Reading a Helical Minibinder, One Set of Mutations at a Time

The target is the bacterial nucleoid-associated protein D6760_09135, or possibly one domain of it. No binding was measured here: the structures, and every verdict on which design binds better, are computed.

Target sequence: MPEPGLLDMVKQARDLQKKMNKVQKRIAKTEITANAGGGMVTAVVNGNLEVKRVSIEPDLVRGGDVRMIEDLVRSALNAAIKKAQDLMAEEMKQVTGGMKIPGLF

The starting design is an 87-residue helical minibinder.

Starting binder sequence: SKKIKKALKKAEKKLLKKAKNKKLKKAVKKAVKKAAKLLKKYDVSDISIAKDLVFLVLVPSIQKFNDPGNAQLQFEVNKEVQKIFSQ

This is the structural model for those sequences.
Amino acid sequence: MPEPGLLDMVKQARDLQKKMNKVQKRIAKTEITANAGGGMVTAVVNGNLEVKRVSIEPDLVRGGDVRMIEDLVRSALNAAIKKAQDLMAEEMKQVTGGMKIPGLF
Amino acid sequence: SKKIKKALKKAEKKLLKKAKNKKLKKAVKKAVKKAAKLLKKYDVSDISIAKDLVFLVLVPSIQKFNDPGNAQLQFEVNKEVQKIFSQ
């Protein structure tokens, strides 16, 4: 099988850079939502794992169980972070899919 | 070549700080060694071409380690290599 020349590798690198820049910009703007407690707490993060919002149902607050609120917030945030990480992994799989770099590995 | 070697070492140092676990740190070290070999193979002296080849080696090499932090580390590679290898 033929090895790619230096020019081919430079072209592939620049294409990869362009694709990664696009994905990174889009992921930073993408909001991921997760719930806990049947929707009593909702967390929103972006693809950079920044927490954008936490919403707590008023009925949960009126119940006055601070430990339950804390547990549900933690659960919602962890679920949102997990979803964001999965999105990031899937997007990168598509960016690197079909790359031909023989001899580099 | 001296400038390129220094840039590659600086990139490795920064990426090792950003790798969140031992598996990713090992992946970074292995990928940098591969990048150095490639630069030597083609006798690369142009910093812009070196940037391209380093980037092309590091991203897929880290992806092979199938770790939850891979994608985030690959974005850090994109940022740091571009920054360090600019004139």

Three of the binder's helices touch the target. Helix 3 does most of the work: Leu53, Phe55, Leu56, Val59 and Pro60 lie against a largely greasy surface formed by target residues such as Leu6, Met9, Ala13, Leu16 and Met20, along with Met99 and Ile101 near the target's C-terminal end. At the edge of that patch, binder Asp52 forms a salt bridge with target Arg14. Helix 2 adds Leu38 and Tyr42, which pack near target Met9, and Lys41, which pairs with target Glu3. Helix 4 adds Phe75, which nestles among target Met20, Val23, Gln24, Ile27 and Met92. Each variant below is compared with the running best, which at first is this starting design.

The first variant puts phenylalanine in place of Leu53, valine in place of Leu56, glutamate in place of Lys64 and tyrosine in place of Phe75. Against the target, this set of mutations is predicted to make for a far worse binder. Leu53 packs on target Leu6 and Met9, Leu56 on Met9, Gln12, Ala13 and Ile101, and Phe75 on the helix 4 patch, while Lys64 has no steady contact. The variant has no reliable predicted pose, so its new contacts can't be read. One plausible factor is that three apolar contact residues change size or polarity at once. The starting design stays the running best.

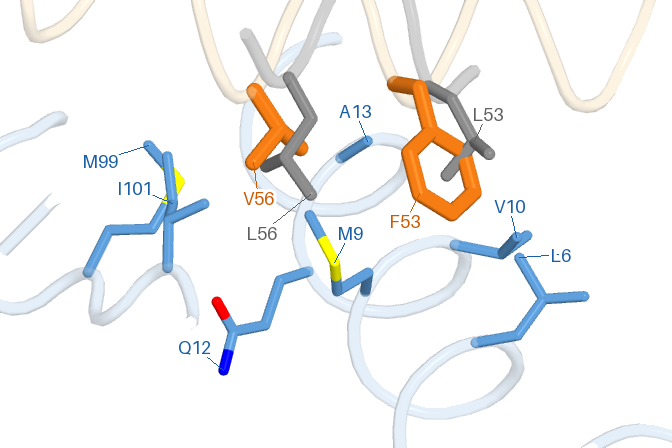
Close-up of valine in place of Leu56 and phenylalanine in place of Leu53, with target residues including Leu6, Met9, Ala13 and Ile101. Throughout, dashed lines are the polar contacts of just the one model drawn; the description keeps to bonds found in a majority of the models.

Next come arginine in place of Lys34, methionine in place of Leu53, arginine in place of Leu56 and glycine in place of Pro60. This variant is likely to bind the target far less avidly than the running best, according to the model. Lys34 only grazes target Leu104, but Pro60 packs on Met99, Ile101 and Phe105, and Leu56 sits among apolar side chains. Again the predicted pose is unreliable. Placing a charge at 56 and removing the side chain at 60 probably costs apolar packing, though the four changes can't be separated. The running best is unchanged.

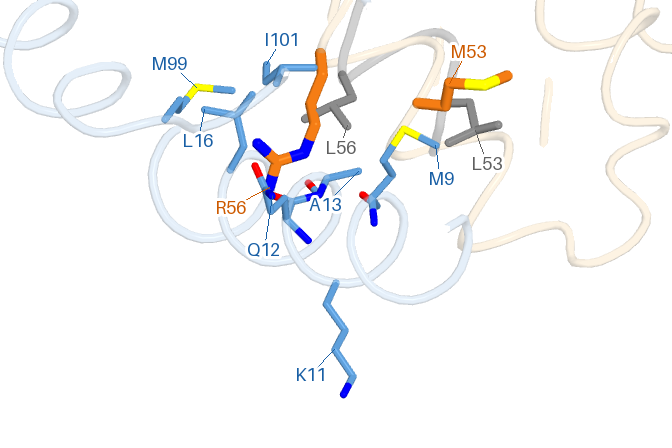
Close-up of arginine in place of Leu56 and methionine in place of Leu53, laid onto the earlier design's pose, with target residues including Met9, Ala13, Leu16 and Ile101.

The third variant has valine in place of Leu38 on helix 2 and leucine in place of Pro60 on helix 3. If the binder undergoes this pair of mutations, its complex with the target is predicted to form far more readily. Val38 keeps its packing on target Leu104 but loses Met9. Leu60 packs on Thr96, Met99 and Ile101, giving up Phe105, and binder Gln82 gains a hydrogen bond to target Gln17. A flexible, greasy leucine probably suits this apolar spot, but the two mutations were made together. Both are carried forward in the new running best.

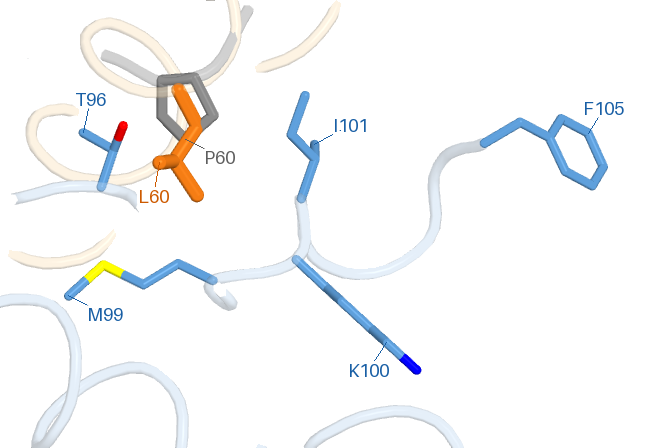
Close-up of leucine in place of Pro60, with target residues Thr96, Met99, Lys100, Ile101 and Phe105.

From there, one variant takes glutamine in place of Lys34, tyrosine in place of Phe55, lysine in place of Leu60 and leucine in place of Pro68. Put simply, the prediction is that this binder sticks to the target far less tightly. Some contacts look healthy: Gln34 hydrogen-bonds to the backbone of target Pro102, Lys60 to the backbone of Thr96 and Met99, and Leu68 packs on Gln85. But Tyr55 loses Met20, and so does nearby Val59. The likeliest cost is polar groups, one of them charged, in greasy surroundings, which the new hydrogen bonds don't appear to repay. None of the four is kept.

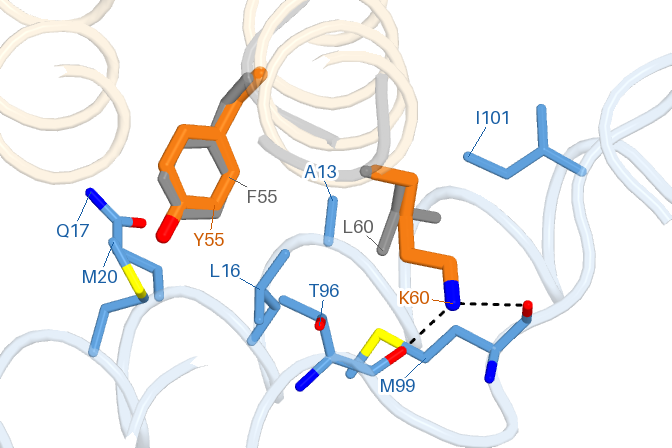
Close-up of lysine in place of Leu60 and tyrosine in place of Phe55, with target residues including Leu16, Met20, Met99 and Ile101.

Another variant places glutamate at Ile49, alanine at Gln63, asparagine at Lys64 and methionine at Gln74. Summary for this set: a neutral change, as far as the model can tell. Glu49 still packs on target Leu6, Ala63 on Thr96 and Met74 on Met92, while position 64 loses only a faint touch on Phe105. With the main contacts kept, these positions seem tolerant, though small opposing effects could cancel. The running best stays as it was.

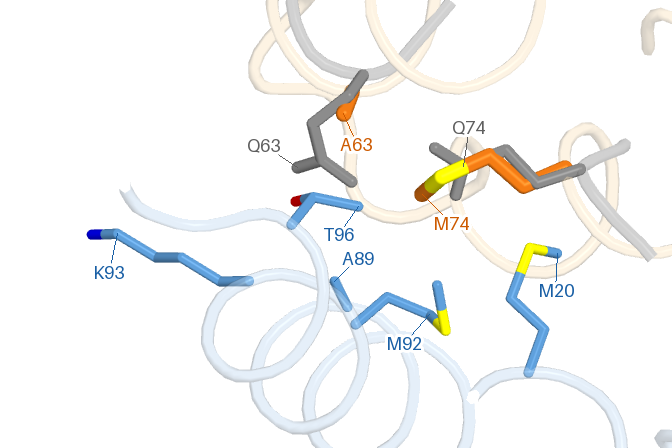
Close-up of methionine in place of Gln74 and alanine in place of Gln63, with target residues including Met92, Lys93 and Thr96.

The next set is tyrosine in place of Asp52, phenylalanine in place of Leu53, valine in place of Phe55 and arginine in place of Gln74. Relative to the running best, it is predicted to make the interaction with the target far weaker. Asp52 gives up its salt bridge to target Arg14, and the bulk of its neighbors on helix 3 is rearranged. No dependable pose emerges, so the contacts can't say which mutation matters most. Three changes in a row along the central helix may simply be too much disruption. The running best holds.

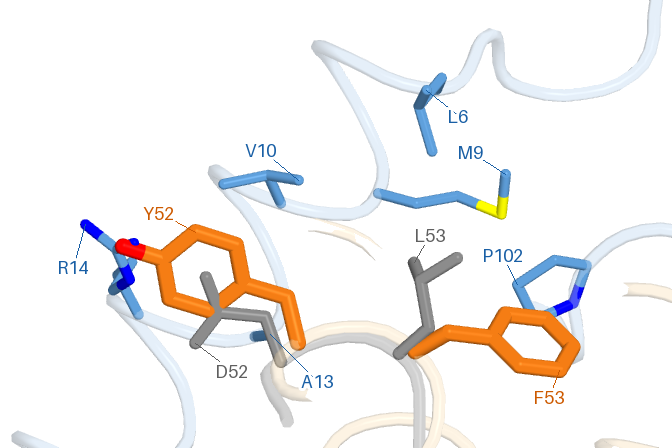
Close-up of tyrosine in place of Asp52 and phenylalanine in place of Leu53, laid onto the earlier design's pose, with target residues including Leu6, Met9, Ala13 and Arg14.

A smaller variant puts glutamate in place of both Pro68, in the loop before helix 4, and Gln72, on that helix. Against the target, this pair is predicted to make for an essentially unchanged binder. Pro68 had only a light touch on target Gln85, Asp86 and Ala89, and Glu68 has no steady contact. Glu72 keeps Met88, loses Leu49 and gains a hydrogen bond to Gln85. That gain and loss may roughly balance. The pair is not carried forward.

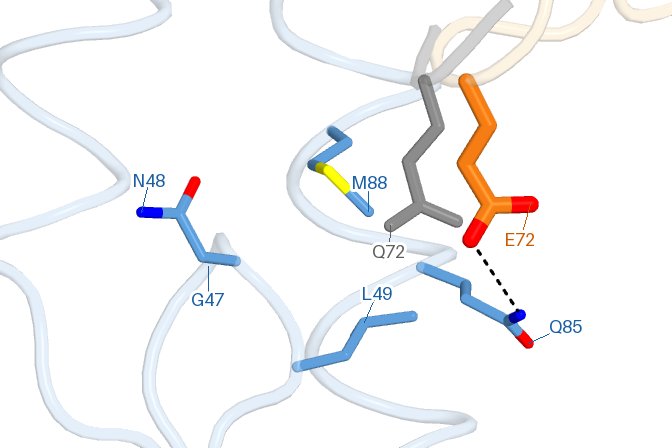
Close-up of glutamate in place of Gln72, with target residues including Leu49, Gln85 and Met88.

Now asparagine replaces Asp52, methionine replaces Leu56, arginine replaces Leu60 and glutamate replaces Gln82. This variant is likely to bind the target far less avidly than the running best, by prediction. Before the change, Asp52 pairs with target Arg14, Leu60 packs on Thr96, Met99 and Ile101, and Gln82 hydrogen-bonds to Gln17. Afterward there is no trustworthy pose to compare. Arginine at 60 puts a charge where the neighbors are largely apolar, a likely contributor but not an isolated one. The running best remains.

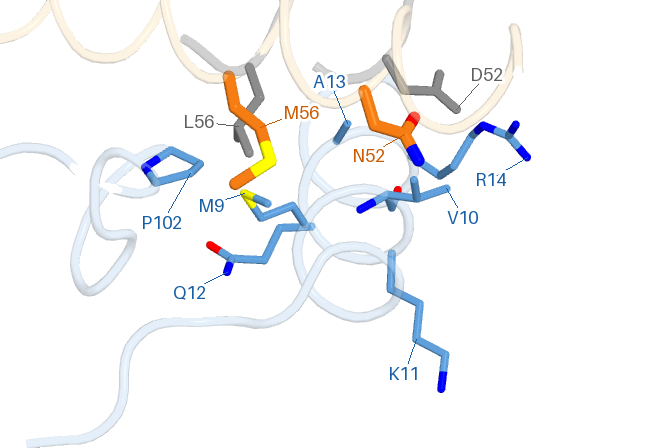
Close-up of methionine in place of Leu56 and asparagine in place of Asp52, laid onto the earlier design's pose, with target residues including Met9, Ala13 and Arg14.

Glutamine in place of Asp52, valine in place of Phe55, asparagine in place of Leu60 and leucine in place of Ala71 come next. If the binder undergoes these mutations, its complex with the target is predicted to form far less readily. Here the contacts are visible, and they thin out: Gln52, Val55 and Asn60 only brush residues their predecessors packed against, and the Arg14 salt bridge is gone. Leu71 still packs on target Met88 and Met92. Smaller or more polar side chains probably fill the greasy surface poorly. All four are dropped.

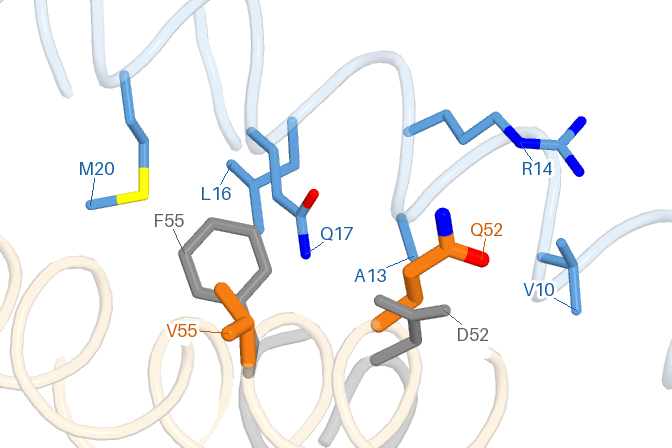
Close-up of glutamine in place of Asp52 and valine in place of Phe55, with target residues including Ala13, Arg14, Leu16 and Met20.

What if Asp52 becomes leucine, with methionine in place of Gln74? Put simply, this binder is expected to stick to the target about as before. Leu52 loses the salt bridge but still packs on target Ala13 and Arg14, and Val38 picks up Met9. Met74 keeps its packing on Met92. Apolar packing may make up for the lost charge pairing, so the salt bridge doesn't look indispensable. The running best is retained.

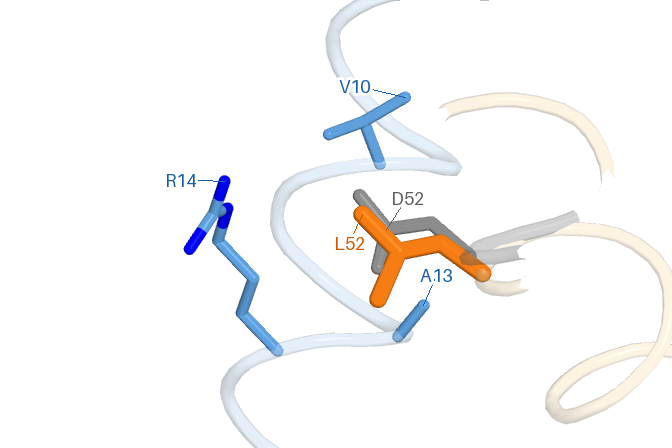
Close-up of leucine in place of Asp52, with target residues Val10, Ala13 and Arg14.

Another pair is histidine in place of Leu60 and tyrosine in place of Gln74. Summary for the pair: a large setback, in the model's estimate. On contacts alone this is surprising. His60 packs on target Met99, Ile101 and Phe105, Tyr74 keeps Met92, and binder Gln63 gains a hydrogen bond to the backbone of Thr96. Ala71 does lose Met92. The contact list doesn't explain so large a drop, although a polar ring among apolar neighbors may play a part. Neither mutation is kept.

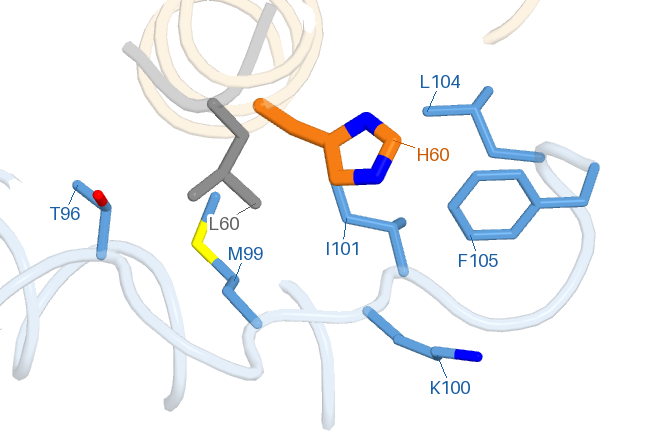
Close-up of histidine in place of Leu60, with target residues including Thr96, Met99, Ile101 and Phe105.

The next variant has glutamate in place of Lys34, leucine in place of Gln63, isoleucine in place of Pro68 and glutamine in place of Asn70. Relative to the running best, it is predicted to make the interaction with the target plainly weaker. Leu63 packs on target Thr96, but positions 68 and 70 lose their faint touches, and Ala71 loses Met92. Glu34 still only grazes Leu104. These are modest shifts, and they don't single out a cause. The running best stands.

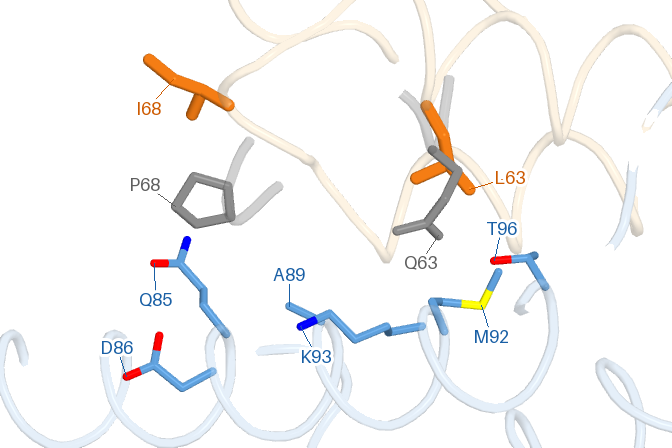
Close-up of leucine in place of Gln63 and isoleucine in place of Pro68, with target residues including Gln85, Ala89, Met92 and Thr96.

Histidine in place of Tyr42, leucine in place of Phe55, and alanine in place of both Gln63 and Asn70 make up another set. Against the target, they are predicted to make for a binder about as good as before. His42 still packs on target Leu6 and Met9, trading a hydrogen bond to the backbone of Pro4 for one to Glu3. Leu55 keeps only Gln17 of Phe55's packing partners, yet Val38 gains Met9 and Asn78 gains Met20. Those gains may offset the losses. Even so, the running best is not replaced.

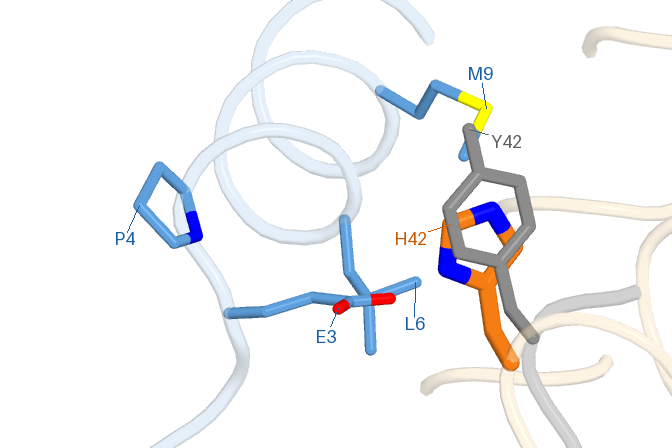
Close-up of histidine in place of Tyr42, with target residues Glu3, Pro4, Leu6 and Met9.

A gentler test puts isoleucine in place of Leu60 and alanine in place of Lys64. This variant is likely to bind the target about as well as the running best, the model suggests. Ile60 stays packed on target Met99 and Ile101 but loses Thr96, while binder Lys37 gains packing on Leu104. Isoleucine is as greasy as leucine and similar in size, which probably explains the tolerance. Leucine stays at 60.

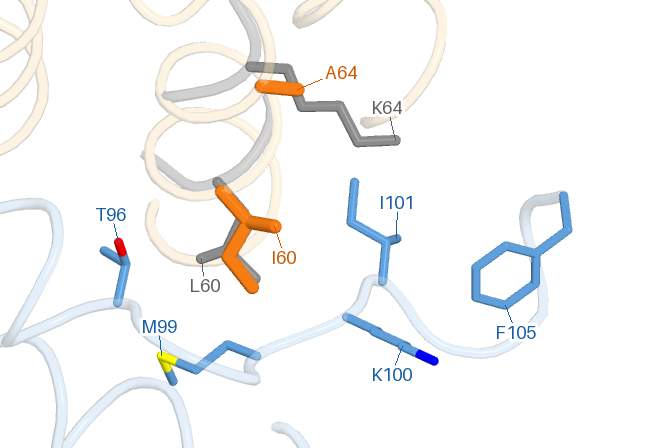
Close-up of isoleucine in place of Leu60 and alanine in place of Lys64, with target residues including Thr96, Met99, Ile101 and Phe105.

Then threonine replaces Tyr42, methionine replaces Val59, tryptophan replaces Gln74 and asparagine replaces Phe75. If the binder undergoes these mutations, its complex with the target is predicted to form far less readily. Tyr42 and Phe75 are both aromatic anchors, the latter packed on target Met20, Gln24, Ile27 and Met92. The pose is too uncertain to show what replaces them. Swapping two large rings for small polar side chains likely removes much apolar contact. The running best survives unchanged.

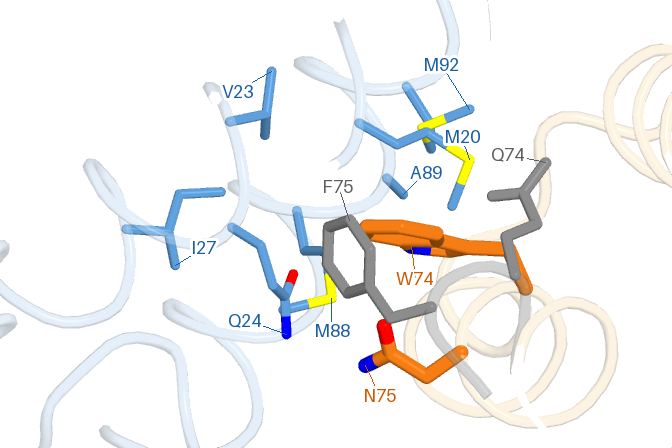
Close-up of asparagine in place of Phe75 and tryptophan in place of Gln74, with target residues including Met20, Gln24, Ile27 and Met92.

The following variant carries methionine in place of Phe55, glycine in place of Leu56, leucine in place of Gln72 and histidine in place of Asn78. Put simply, this binder is predicted to stick to the target less tightly. Gly56 barely reaches target Ala13, Leu16 and Ile101, where Leu56 had packed on Met9, Gln12 and Ala13. Met55 keeps only Gln17, Leu72 holds Leu49 and Met88, and His78 swaps a hydrogen bond to Asn21 for packing on Gln17. Losing the whole side chain at 56 is a likely cost, though not an isolated one. Nothing is carried forward.

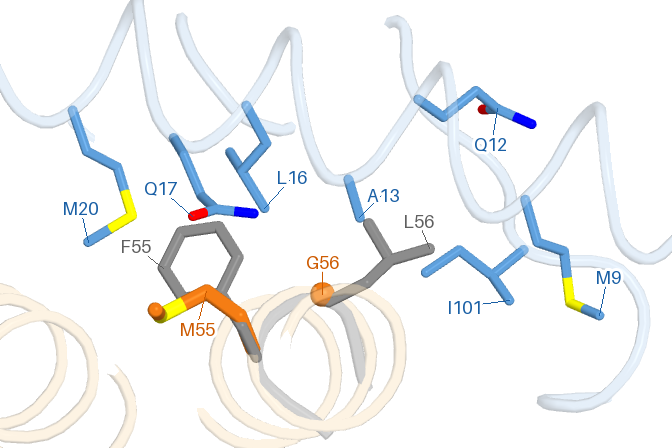
Close-up of glycine in place of Leu56 and methionine in place of Phe55, with target residues including Met9, Ala13, Leu16 and Gln17.

The last variant has glycine in place of Ala31, leucine in place of Phe55, leucine in place of Asn78 and asparagine in place of Gln82. Summary for this set: a plain improvement, by prediction. Leu55 again packs only on target Gln17, but Leu78 packs on both Gln17 and Met20, replacing a hydrogen bond to Asn21. Asn82 preserves the hydrogen bond to Gln17, and position 31 touches nothing steadily before or after. The added apolar contact from Leu78 may help, but no single mutation can claim the credit. All four join the running best.

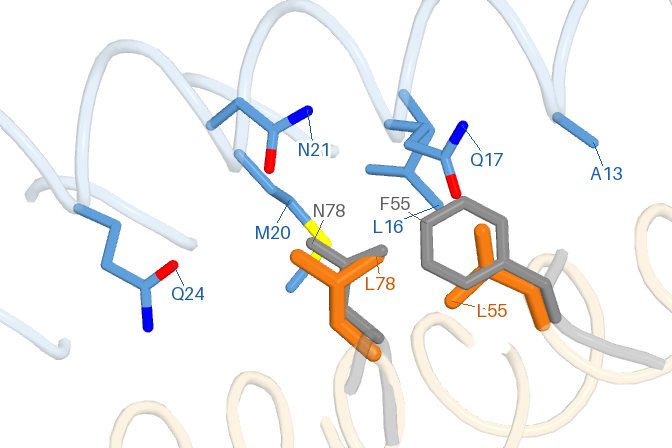
Close-up of leucine in place of Phe55 and leucine in place of Asn78, with target residues including Ala13, Leu16, Gln17 and Met20.

That makes this last variant the best design overall, predicted to be far better than the starting one. It differs from the start by glycine at 31, valine at 38, leucine at 55, 60 and 78, and asparagine at 82.

Final binder sequence: SKKIKKALKKAEKKLLKKAKNKKLKKAVKKGVKKAAKVLKKYDVSDISIAKDLVLLVLVLSIQKFNDPGNAQLQFEVLKEVNKIFSQ

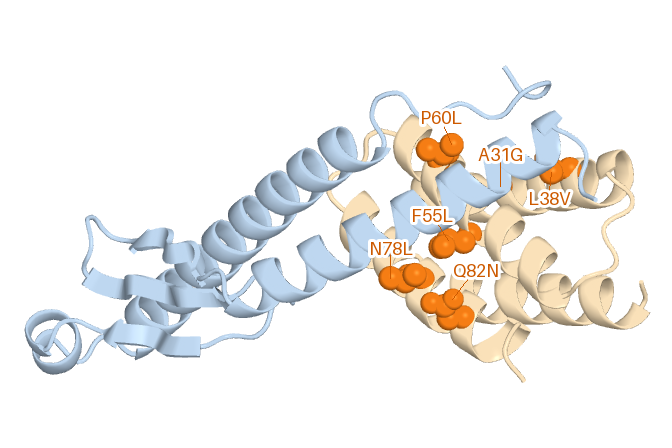
The whole final complex, with the target in pale blue, the binder in pale orange and the side chains that differ from the start as orange spheres.

What does this target want from a binder? The predictions favor a greasy helix 3 laid along the target's apolar surface. Position 60 gives the most consistent lesson: leucine arrives with a large gain, isoleucine holds level, and every variant with glycine, lysine, arginine, asparagine or histidine there fares far worse, always alongside other mutations. An aliphatic side chain facing target Met99 and Ile101 is the favored choice.

Leucine is also the safe choice at 53 and 56, since every variant that changes either one loses ground, though never as a single mutation. At 55, leucine is accepted, while the variants with tyrosine, valine or methionine all do worse in mixed company. On helix 4, keep Phe75 against target Met20 and Met92, as both variants that alter it fall far behind. Leucine at 78 looks promising beside target Gln17 and Met20. At 42, histidine is tolerated, whereas threonine appears only in a much weaker set.

Polar contacts seem to play a supporting role. Asp52 pairs with target Arg14 in the final design, yet leucine there is predicted to do about as well; tyrosine, asparagine and glutamine appear only in far weaker sets. A hydrogen bond from position 82 to target Gln17 is present in both designs that became the running best. At the rim, positions 49, 64, 68, 72 and 74 each accept at least one substitution without a predicted loss, so they offer room for other design goals. Above all, avoid putting charged or polar groups at position 60, and avoid emptying position 56: new hydrogen bonds at the edges didn't rescue the variant with lysine at 60.